The target was a DUF924 domain-containing protein.

Target sequence: MSEITPQAIVDFWRSAGRERWFAVNESFDANVRQHLLDAHHAVARGEYAVWMGDAEGALALLLLLDQVPRNVFRGSAHAYATDGLACHYADQALADGFDRQMDATLRMFFYLPYTHAEDAALQRQAVELFSALGDAQALKWAVMHEDVIQRFGRFPHRNAALGRKTTQEEGDFLQVDAGTG

Starting minibinder: SEAEEGLARGRDELLEMLEELLAEPGITDEQRAEIEKIYADLKAVPAPTEEEMKAFQRRYAIVESSVLGLGEGNLTEDQVIFKALARAERKQ

Modelled complex:
Amino acid sequence: MSEITPQAIVDFWRSAGRERWFAVNESFDANVRQHLLDAHHAVARGEYAVWMGDAEGALALLLLLDQVPRNVFRGSAHAYATDGLACHYADQALADGFDRQMDATLRMFFYLPYTHAEDAALQRQAVELFSALGDAQALKWAVMHEDVIQRFGRFPHRNAALGRKTTQEEGDFLQVDAGTG
Amino acid sequence: SEAEEGLARGRDELLEMLEELLAEPGITDEQRAEIEKIYADLKAVPAPTEEEMKAFQRRYAIVESSVLGLGEGNLTEDQVIFKALARAERKQ
Repeated sequence: MSEITPQAIVDFWRSAGRERWFAVNESFDANVRQHLLDAHHAVARGEYAVWMGDAEGALALLLLLDQVPRNVFRGSAHAYATDGLACHYADQALADGFDRQMDATLRMFFYLPYTHAEDAALQRQAVELFSALGDAQALKWAVMHEDVIQRFGRFPHRNAALGRKTTQEEGDFLQVDAGTG
Repeated sequence: SEAEEGLARGRDELLEMLEELLAEPGITDEQRAEIEKIYADLKAVPAPTEEEMKAFQRRYAIVESSVLGLGEGNLTEDQVIFKALARAERKQ
């Protein structure tokens, strides 16, 4: 019998690589579901909080709460359900300096939860963190997330999944039917 | 400072990203001129502030979208935001 470990989760994510992290890939999504979905649910219930005892454990929690749902629950409100908990753990991890113990490639995953927050202050923090990281591609995405929150106060592309009405301005931004026809 | 060093590294990487974009097959003369303008402007700022880097990142994103496109099909949330912002900036 083997129990899922932070090392297994981090190794799984690292081996997938940047190509898989930032694209839609049905095969990868299926692998994420097969190997990590049960762990996601356990952490979502509050299990494994003791993993916050070191950088690898903290990173595993953030991957399970912020990244895994985006692979497994695309188009569902459930993709966002654990974003708040991810930010909570990210705050603790940064306070303990765990992000600085991680190599630059994976360090971004300590900061990505802030880019997913519908909160201007957290978006501000994300841009500052990514500026210091020195990864131009990651900074590009952080700036764009902040720009959307600055414009609308929320992410309009989530409206359908969250049952929120799309305003005319948001509809024009997304080029979706907002009654312009 | 750590932030200043990160911005300088990001600048150097963005210059490389512009060089790679310039090498894409099939870029138009207009796209080439725009990439070269961004490159020259960024090169002239060896120690950009955060606000300057954000502005360069926005200019890069617009031209990147123009050159590479995002294709059709399933887009990540990040790609949806990228496409929508690039389009909105072109209209302004």

Every structure and binding outcome here came from prediction rather than measurement.

## Variant 1

With Glu2→Val/Asn74→Ile introduced, the predicted verdict for binding was severe impairment. In the parent, the best design so far, Glu2 on helix 1 had grazed target Ala132, and loop residue Asn74 had rested on target Val24. The variant found no reliable placement, and neither substitution could be singled out.

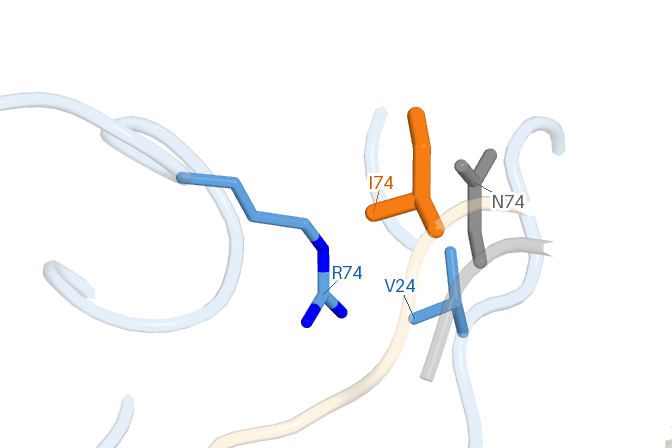
Asn74→Ile near target Val24 and Arg74, with the old side chain gray, the new one orange and target residues blue. The close-ups each come from a single predicted structure, whose polar contacts are dashed; the description keeps to bonds found in a majority of the models.

## Variant 2

In simulations, Glu64→Asp/Arg87→Glu bound far less favorably than the parent. On helix 3, the shorter Asp64 lost the salt bridge to target Lys140, probably for lack of reach. On helix 4, Arg87 had hydrogen-bonded to target Gln175 and the Phe173 backbone, whereas glutamate only brushed Gln175. The binder also shifted.

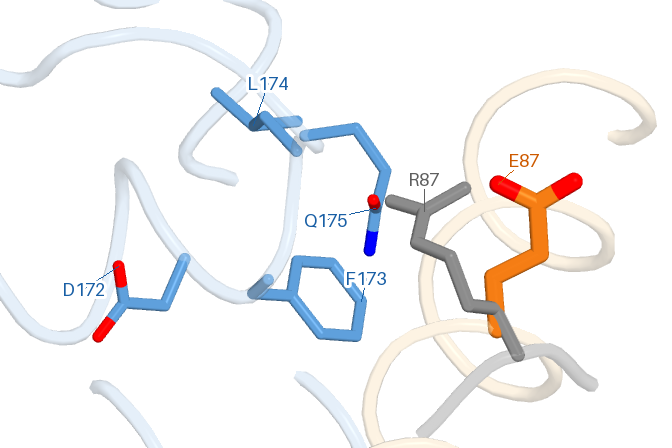
Arg87→Glu beside target Phe173 and Gln175.

## Variant 3

For Arg58→Glu, predicted binding went sharply downward. Arg58 on helix 3 had lain against target Val143 and formed a salt bridge with Asp147. No dependable complex emerged, plausibly because the substitution turned attraction to that aspartate into repulsion.

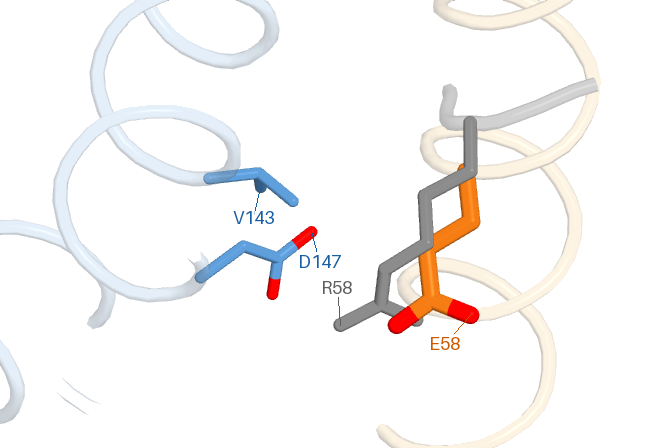
Arg58→Glu laid onto the parent's pose, with target Val143 and Asp147.

## Variant 4

Given Glu13→Gln/Leu85→Met, the variant was expected to surpass the parent in binding. Glu13 on helix 1 had sat close to the negative target Asp135. Neutral glutamine removed that like-charge pairing, kept a hydrogen bond to the target's Ala136 backbone and added one to Gly134.

On helix 4, flexible Met85 kept leucine's contacts with target Met144, Asp147, Val148 and Phe173, though not Arg151. Charge relief was a plausible explanation, but the substitutions were not separated. Both were carried forward.

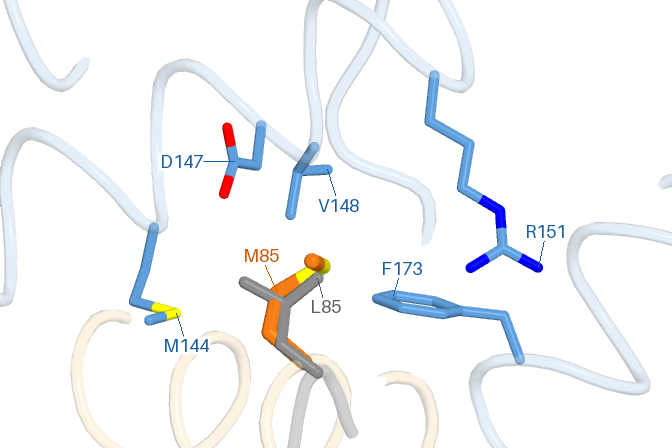
Leu85→Met among target Met144, Asp147, Val148, Arg151 and Phe173.

## Variant 5

Arg9→Leu/Gln79→Lys strongly disfavored binding in the model, leaving no credible pose. Arg9 on helix 1 had hydrogen-bonded to the backbone of target Ala132 and Leu133, which a leucine side chain cannot do. Gln79 on helix 4 had only skimmed target Phe22, Ala23 and Trp141, though its substitution may also have mattered.

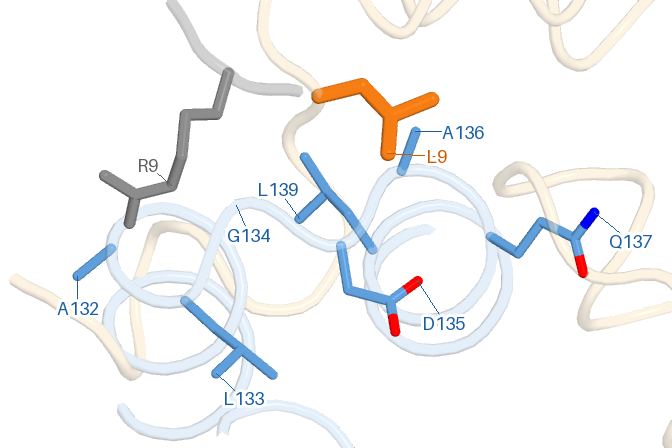
Arg9→Leu laid onto the parent's pose, near target Ala132 and Leu133.

## Variant 6

Glu2→Leu/Tyr60→Lys/Ala88→Phe appeared highly detrimental to predicted binding. In this parent, Glu2 had paired with target Arg100, Tyr60 on helix 3 had leaned on target Lys140, and Ala88 on helix 4 had touched target Phe173. Lysine facing lysine, or a bulky ring replacing a methyl group, might have explained why no convincing complex formed.

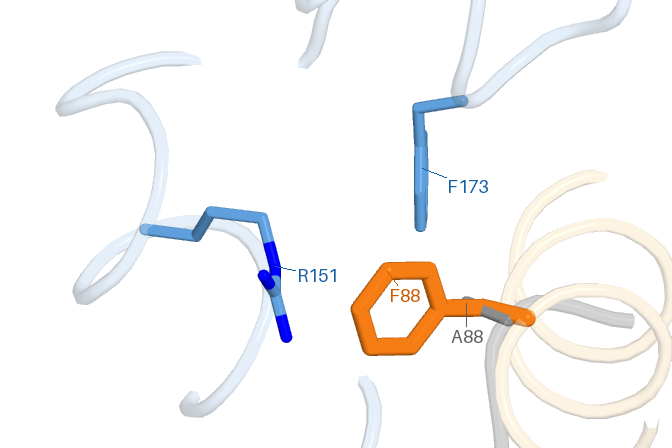
Ala88→Phe near target Arg151 and Phe173.

## Variant 7

With Arg9→Gln/Arg58→His, the computed verdict was impairment. Gln9 traded arginine's hydrogen bonds to the target's Ala132 and Leu133 backbone for one to Gly134. His58 still lay against target Val143 and Met144, but held Asp147 by a hydrogen bond instead of a salt bridge. These shorter, largely neutral side chains apparently replaced the arginines only in part.

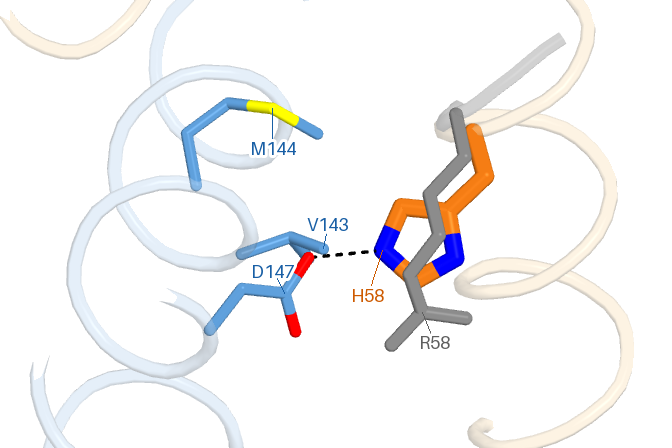
Arg58→His with target Val143, Met144 and Asp147.

## Variant 8

The Asp78→Tyr variant was modelled to bind about as favorably as the parent. Asp78 on helix 4 had touched target Trp141 and hydrogen-bonded to His145. Tyrosine still touched both, reached target Phe22, Leu112 and His116, and moved the hydrogen bond to His116. Meanwhile, binder Arg87 lost its bond to target Gln175. Broader contact brought no clear gain, and Asp78 stayed.

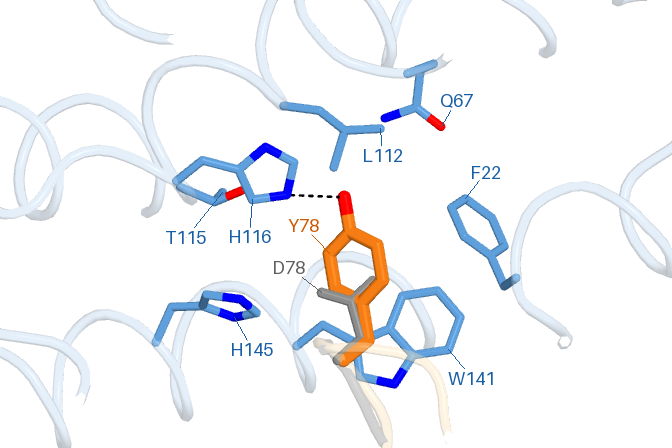
Asp78→Tyr among target Phe22, Leu112, His116, Trp141 and His145.

## Variant 9

Gly10→Leu/Arg58→Met sent predicted binding steeply downward, with no trustworthy pose. Gly10 on helix 1 had lightly touched target Gly134 and Ala136, where leucine may not have fitted. Methionine could offer greasy contact at position 58, but no charge to pair with target Asp147.

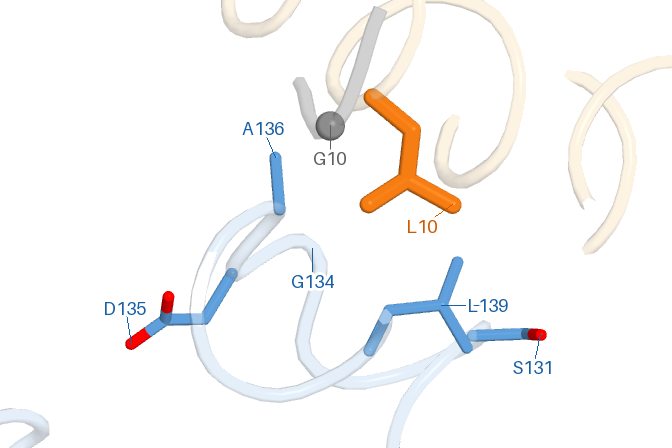
Gly10→Leu near target Gly134, Asp135 and Ala136.

## Variant 10

Given Arg9→Trp, the variant was expected to fall far short of the parent in binding, and its placement was uncertain. This substitution isolated position 9. The rigid ring presumably could not reproduce arginine's hydrogen bonds to the target's Ala132 and Leu133 backbone, consistent with the earlier leucine and glutamine variants.

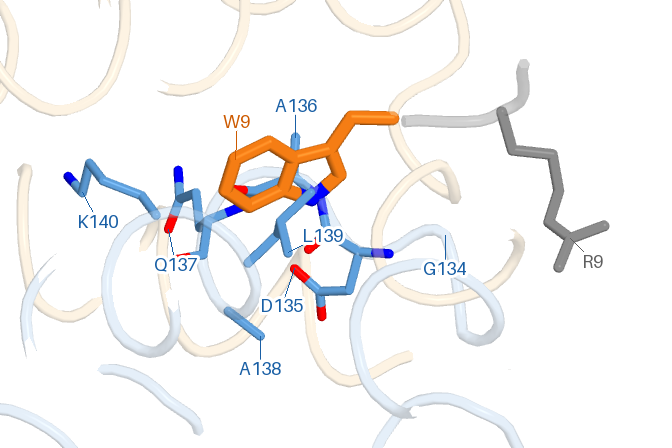
Arg9→Trp laid onto the parent's pose, beside the target stretch from Gly134 to Lys140.

## Variant 11

Met53→Tyr/Phe82→Leu heavily disfavored modelled binding. On helix 3, Tyr53 met target Leu139 just as methionine had. On helix 4, Leu82 kept target Trp141 but exchanged Lys140 for Met144. Binder Gln57 also lost target Leu139, and binder Arg87 its bond to target Gln175. These modest changes did not readily explain so large a drop.

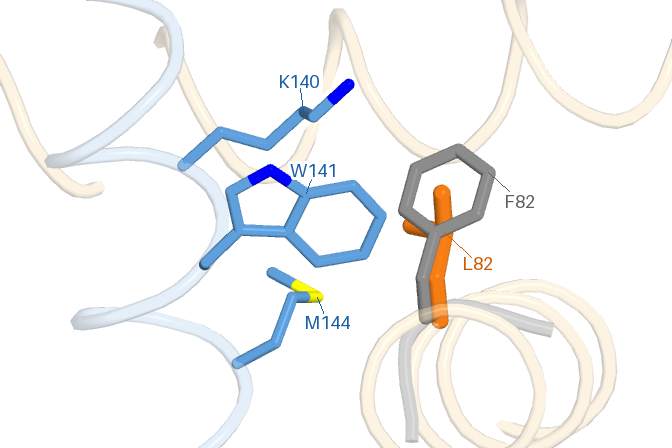
Phe82→Leu with target Lys140, Trp141 and Met144.

## Variant 12

Ser65→Tyr appeared beneficial to predicted binding and was carried forward. Neither side chain at this helix 3 position made lasting contact with the target, and binder Arg87 lost its hydrogen bond to the target's Phe173 backbone. The contacts did not explain the gain, which may have arisen within the binder itself.

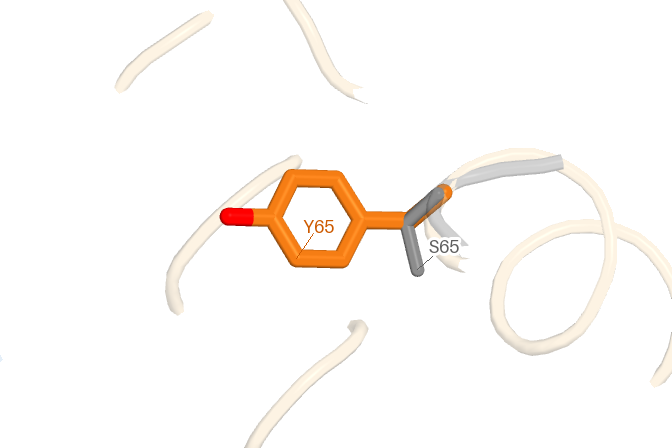
Ser65→Tyr, with no target residue close enough to be drawn.

## Variant 13

When Glu77→Lys was introduced, the predicted result was major impairment. Glu77 on helix 4 had formed a salt bridge with target Arg70 and nestled against Tyr80 and His157. Lysine held no stable contact, probably because Arg70 repelled it. The binder shifted, and its loop residues Asn74 and Thr76 left target Val24 and Ala23.

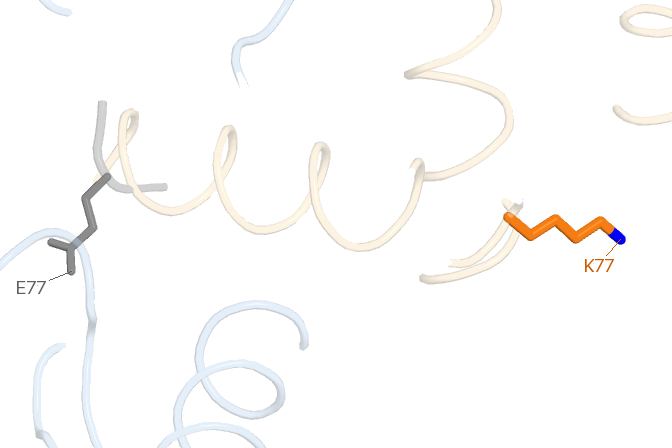
Glu77→Lys with the parent laid onto the new pose and no target residue close enough to be drawn.

## Variant 14

In simulations, Glu2→Gln/Glu50→Asp/Gln57→Arg bound much less favorably than the parent and had no well-defined pose. Gln2 lacked the charge that had paired with target Arg100. On helix 3, Glu50 had bridged to target Arg124, which aspartate might not reach. Gln57 had lain against target Leu139 and Lys140, where arginine risked repulsion. Their separate effects remained unknown.

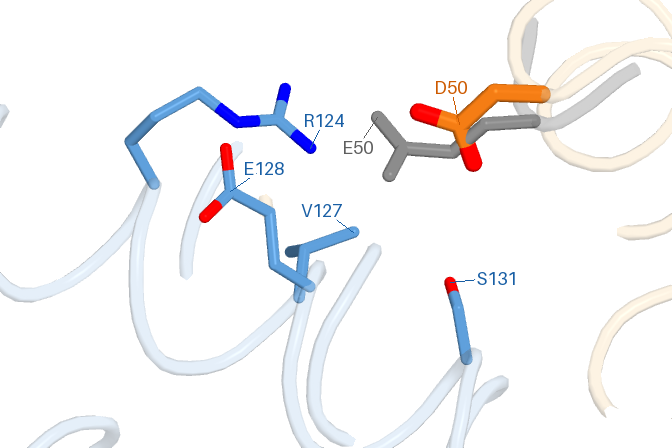
Glu50→Asp laid onto the parent's pose, near target Arg124, Val127 and Glu128.

## Variant 15

For Asn74→Gln/Ala84→Ile, the computed direction of binding was sharply downward. Gln74 lost target Val24, while Ile84 on helix 4 met target Met144 instead of Phe173. The binder moved, gaining some contacts but breaking the salt bridge from its Glu77 to target Arg70. Isoleucine may have been too bulky for alanine's place.

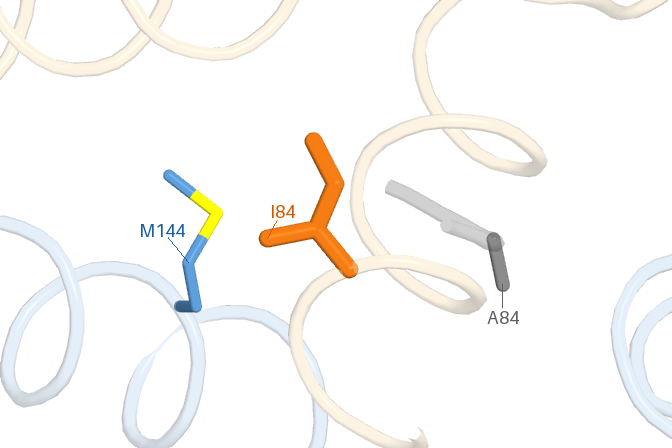
Ala84→Ile near target Met144, with the parent laid onto the new pose.

## Variant 16

Given Glu89→Tyr, binding was expected to fall well below the parent's. Glu89 on helix 4 had sat near the like-charged target Asp147, so removing its charge might have seemed helpful. Instead, the binder shifted, tyrosine merely grazed target Trp141, and binder Phe82 lost target Lys140. The original contacts did not explain the shift.

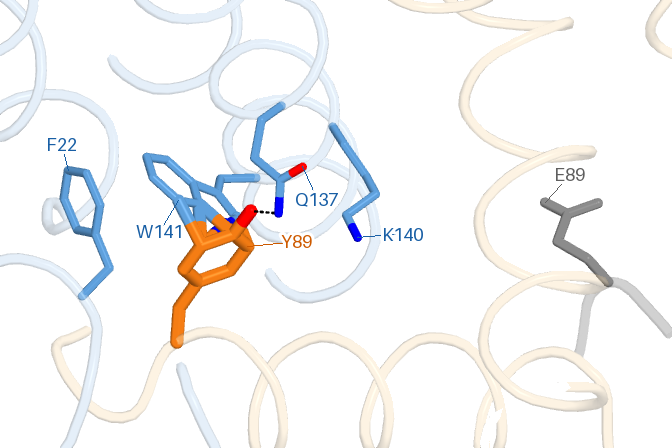
Glu89→Tyr near target Lys140 and Trp141, with the parent laid onto the new pose.

## Variant 17

Glu2→Ala/Gln57→Leu/Asn74→Lys favored binding in the model, and all three substitutions were kept. Ala2 gave up the salt bridge to target Arg100, which was evidently dispensable. Leu57 lost glutamine's hydrogen bond to the target's Ala136 backbone but stayed against Leu139 and Lys140, whose hydrocarbon surfaces plausibly suited it. Lys74 kept the contact with target Val24. No single substitution could be credited.

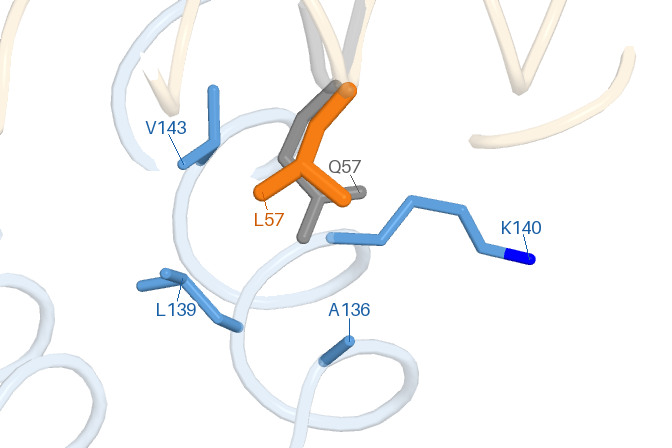
Gln57→Leu among target Ala136, Leu139, Lys140 and Val143.

## What the predictions favored

Variant 17 was the best overall, with a confidently modelled interface and far better predicted binding than the start. It carried Glu2→Ala/Glu13→Gln/Gln57→Leu/Ser65→Tyr/Asn74→Lys/Leu85→Met.

Final minibinder: SAAEEGLARGRDQLLEMLEELLAEPGITDEQRAEIEKIYADLKAVPAPTEEEMKAFLRRYAIVEYSVLGLGEGKLTEDQVIFKAMARAERKQ

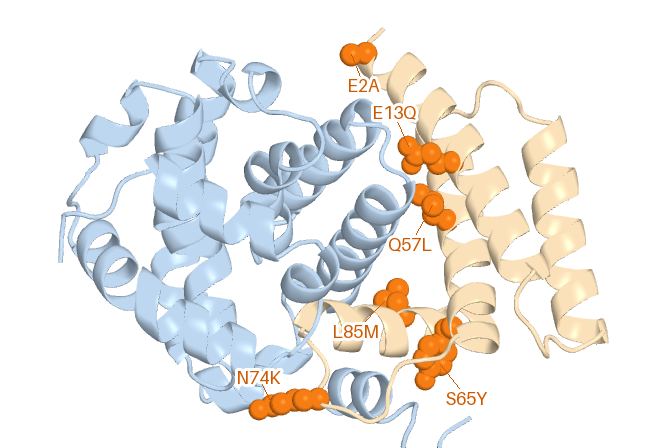
The final complex, with the target pale blue, the binder pale orange and side chains that differ from the start as orange spheres.

The predictions most clearly favored three charged binder residues, each tested alone: Arg9 bonding to the target's Ala132 and Leu133 backbone, Arg58 facing target Asp147, and Glu77 facing target Arg70. Combined substitutions also suggested keeping full-length glutamates at positions 50 and 64, opposite target Arg124 and Lys140, and neutral glutamine at 13, near target Asp135.

Between these anchors, the favored design offered hydrophobic side chains. Binder Leu57, Tyr60 and Phe82 gathered around target Lys140, while Ile81 and Met85 covered the surface from target Met144 to Phe173. Position 78 accepted either aspartate or tyrosine, and Tyr65 and Glu89 were preferred for reasons the contacts did not reveal.

The predictions argued against reversing the charge at binder position 58 or 77 and against replacing Arg9. More tentatively, they disfavored adding bulk at Gly10, Ala84 or Ala88, where small residues lay close to the target.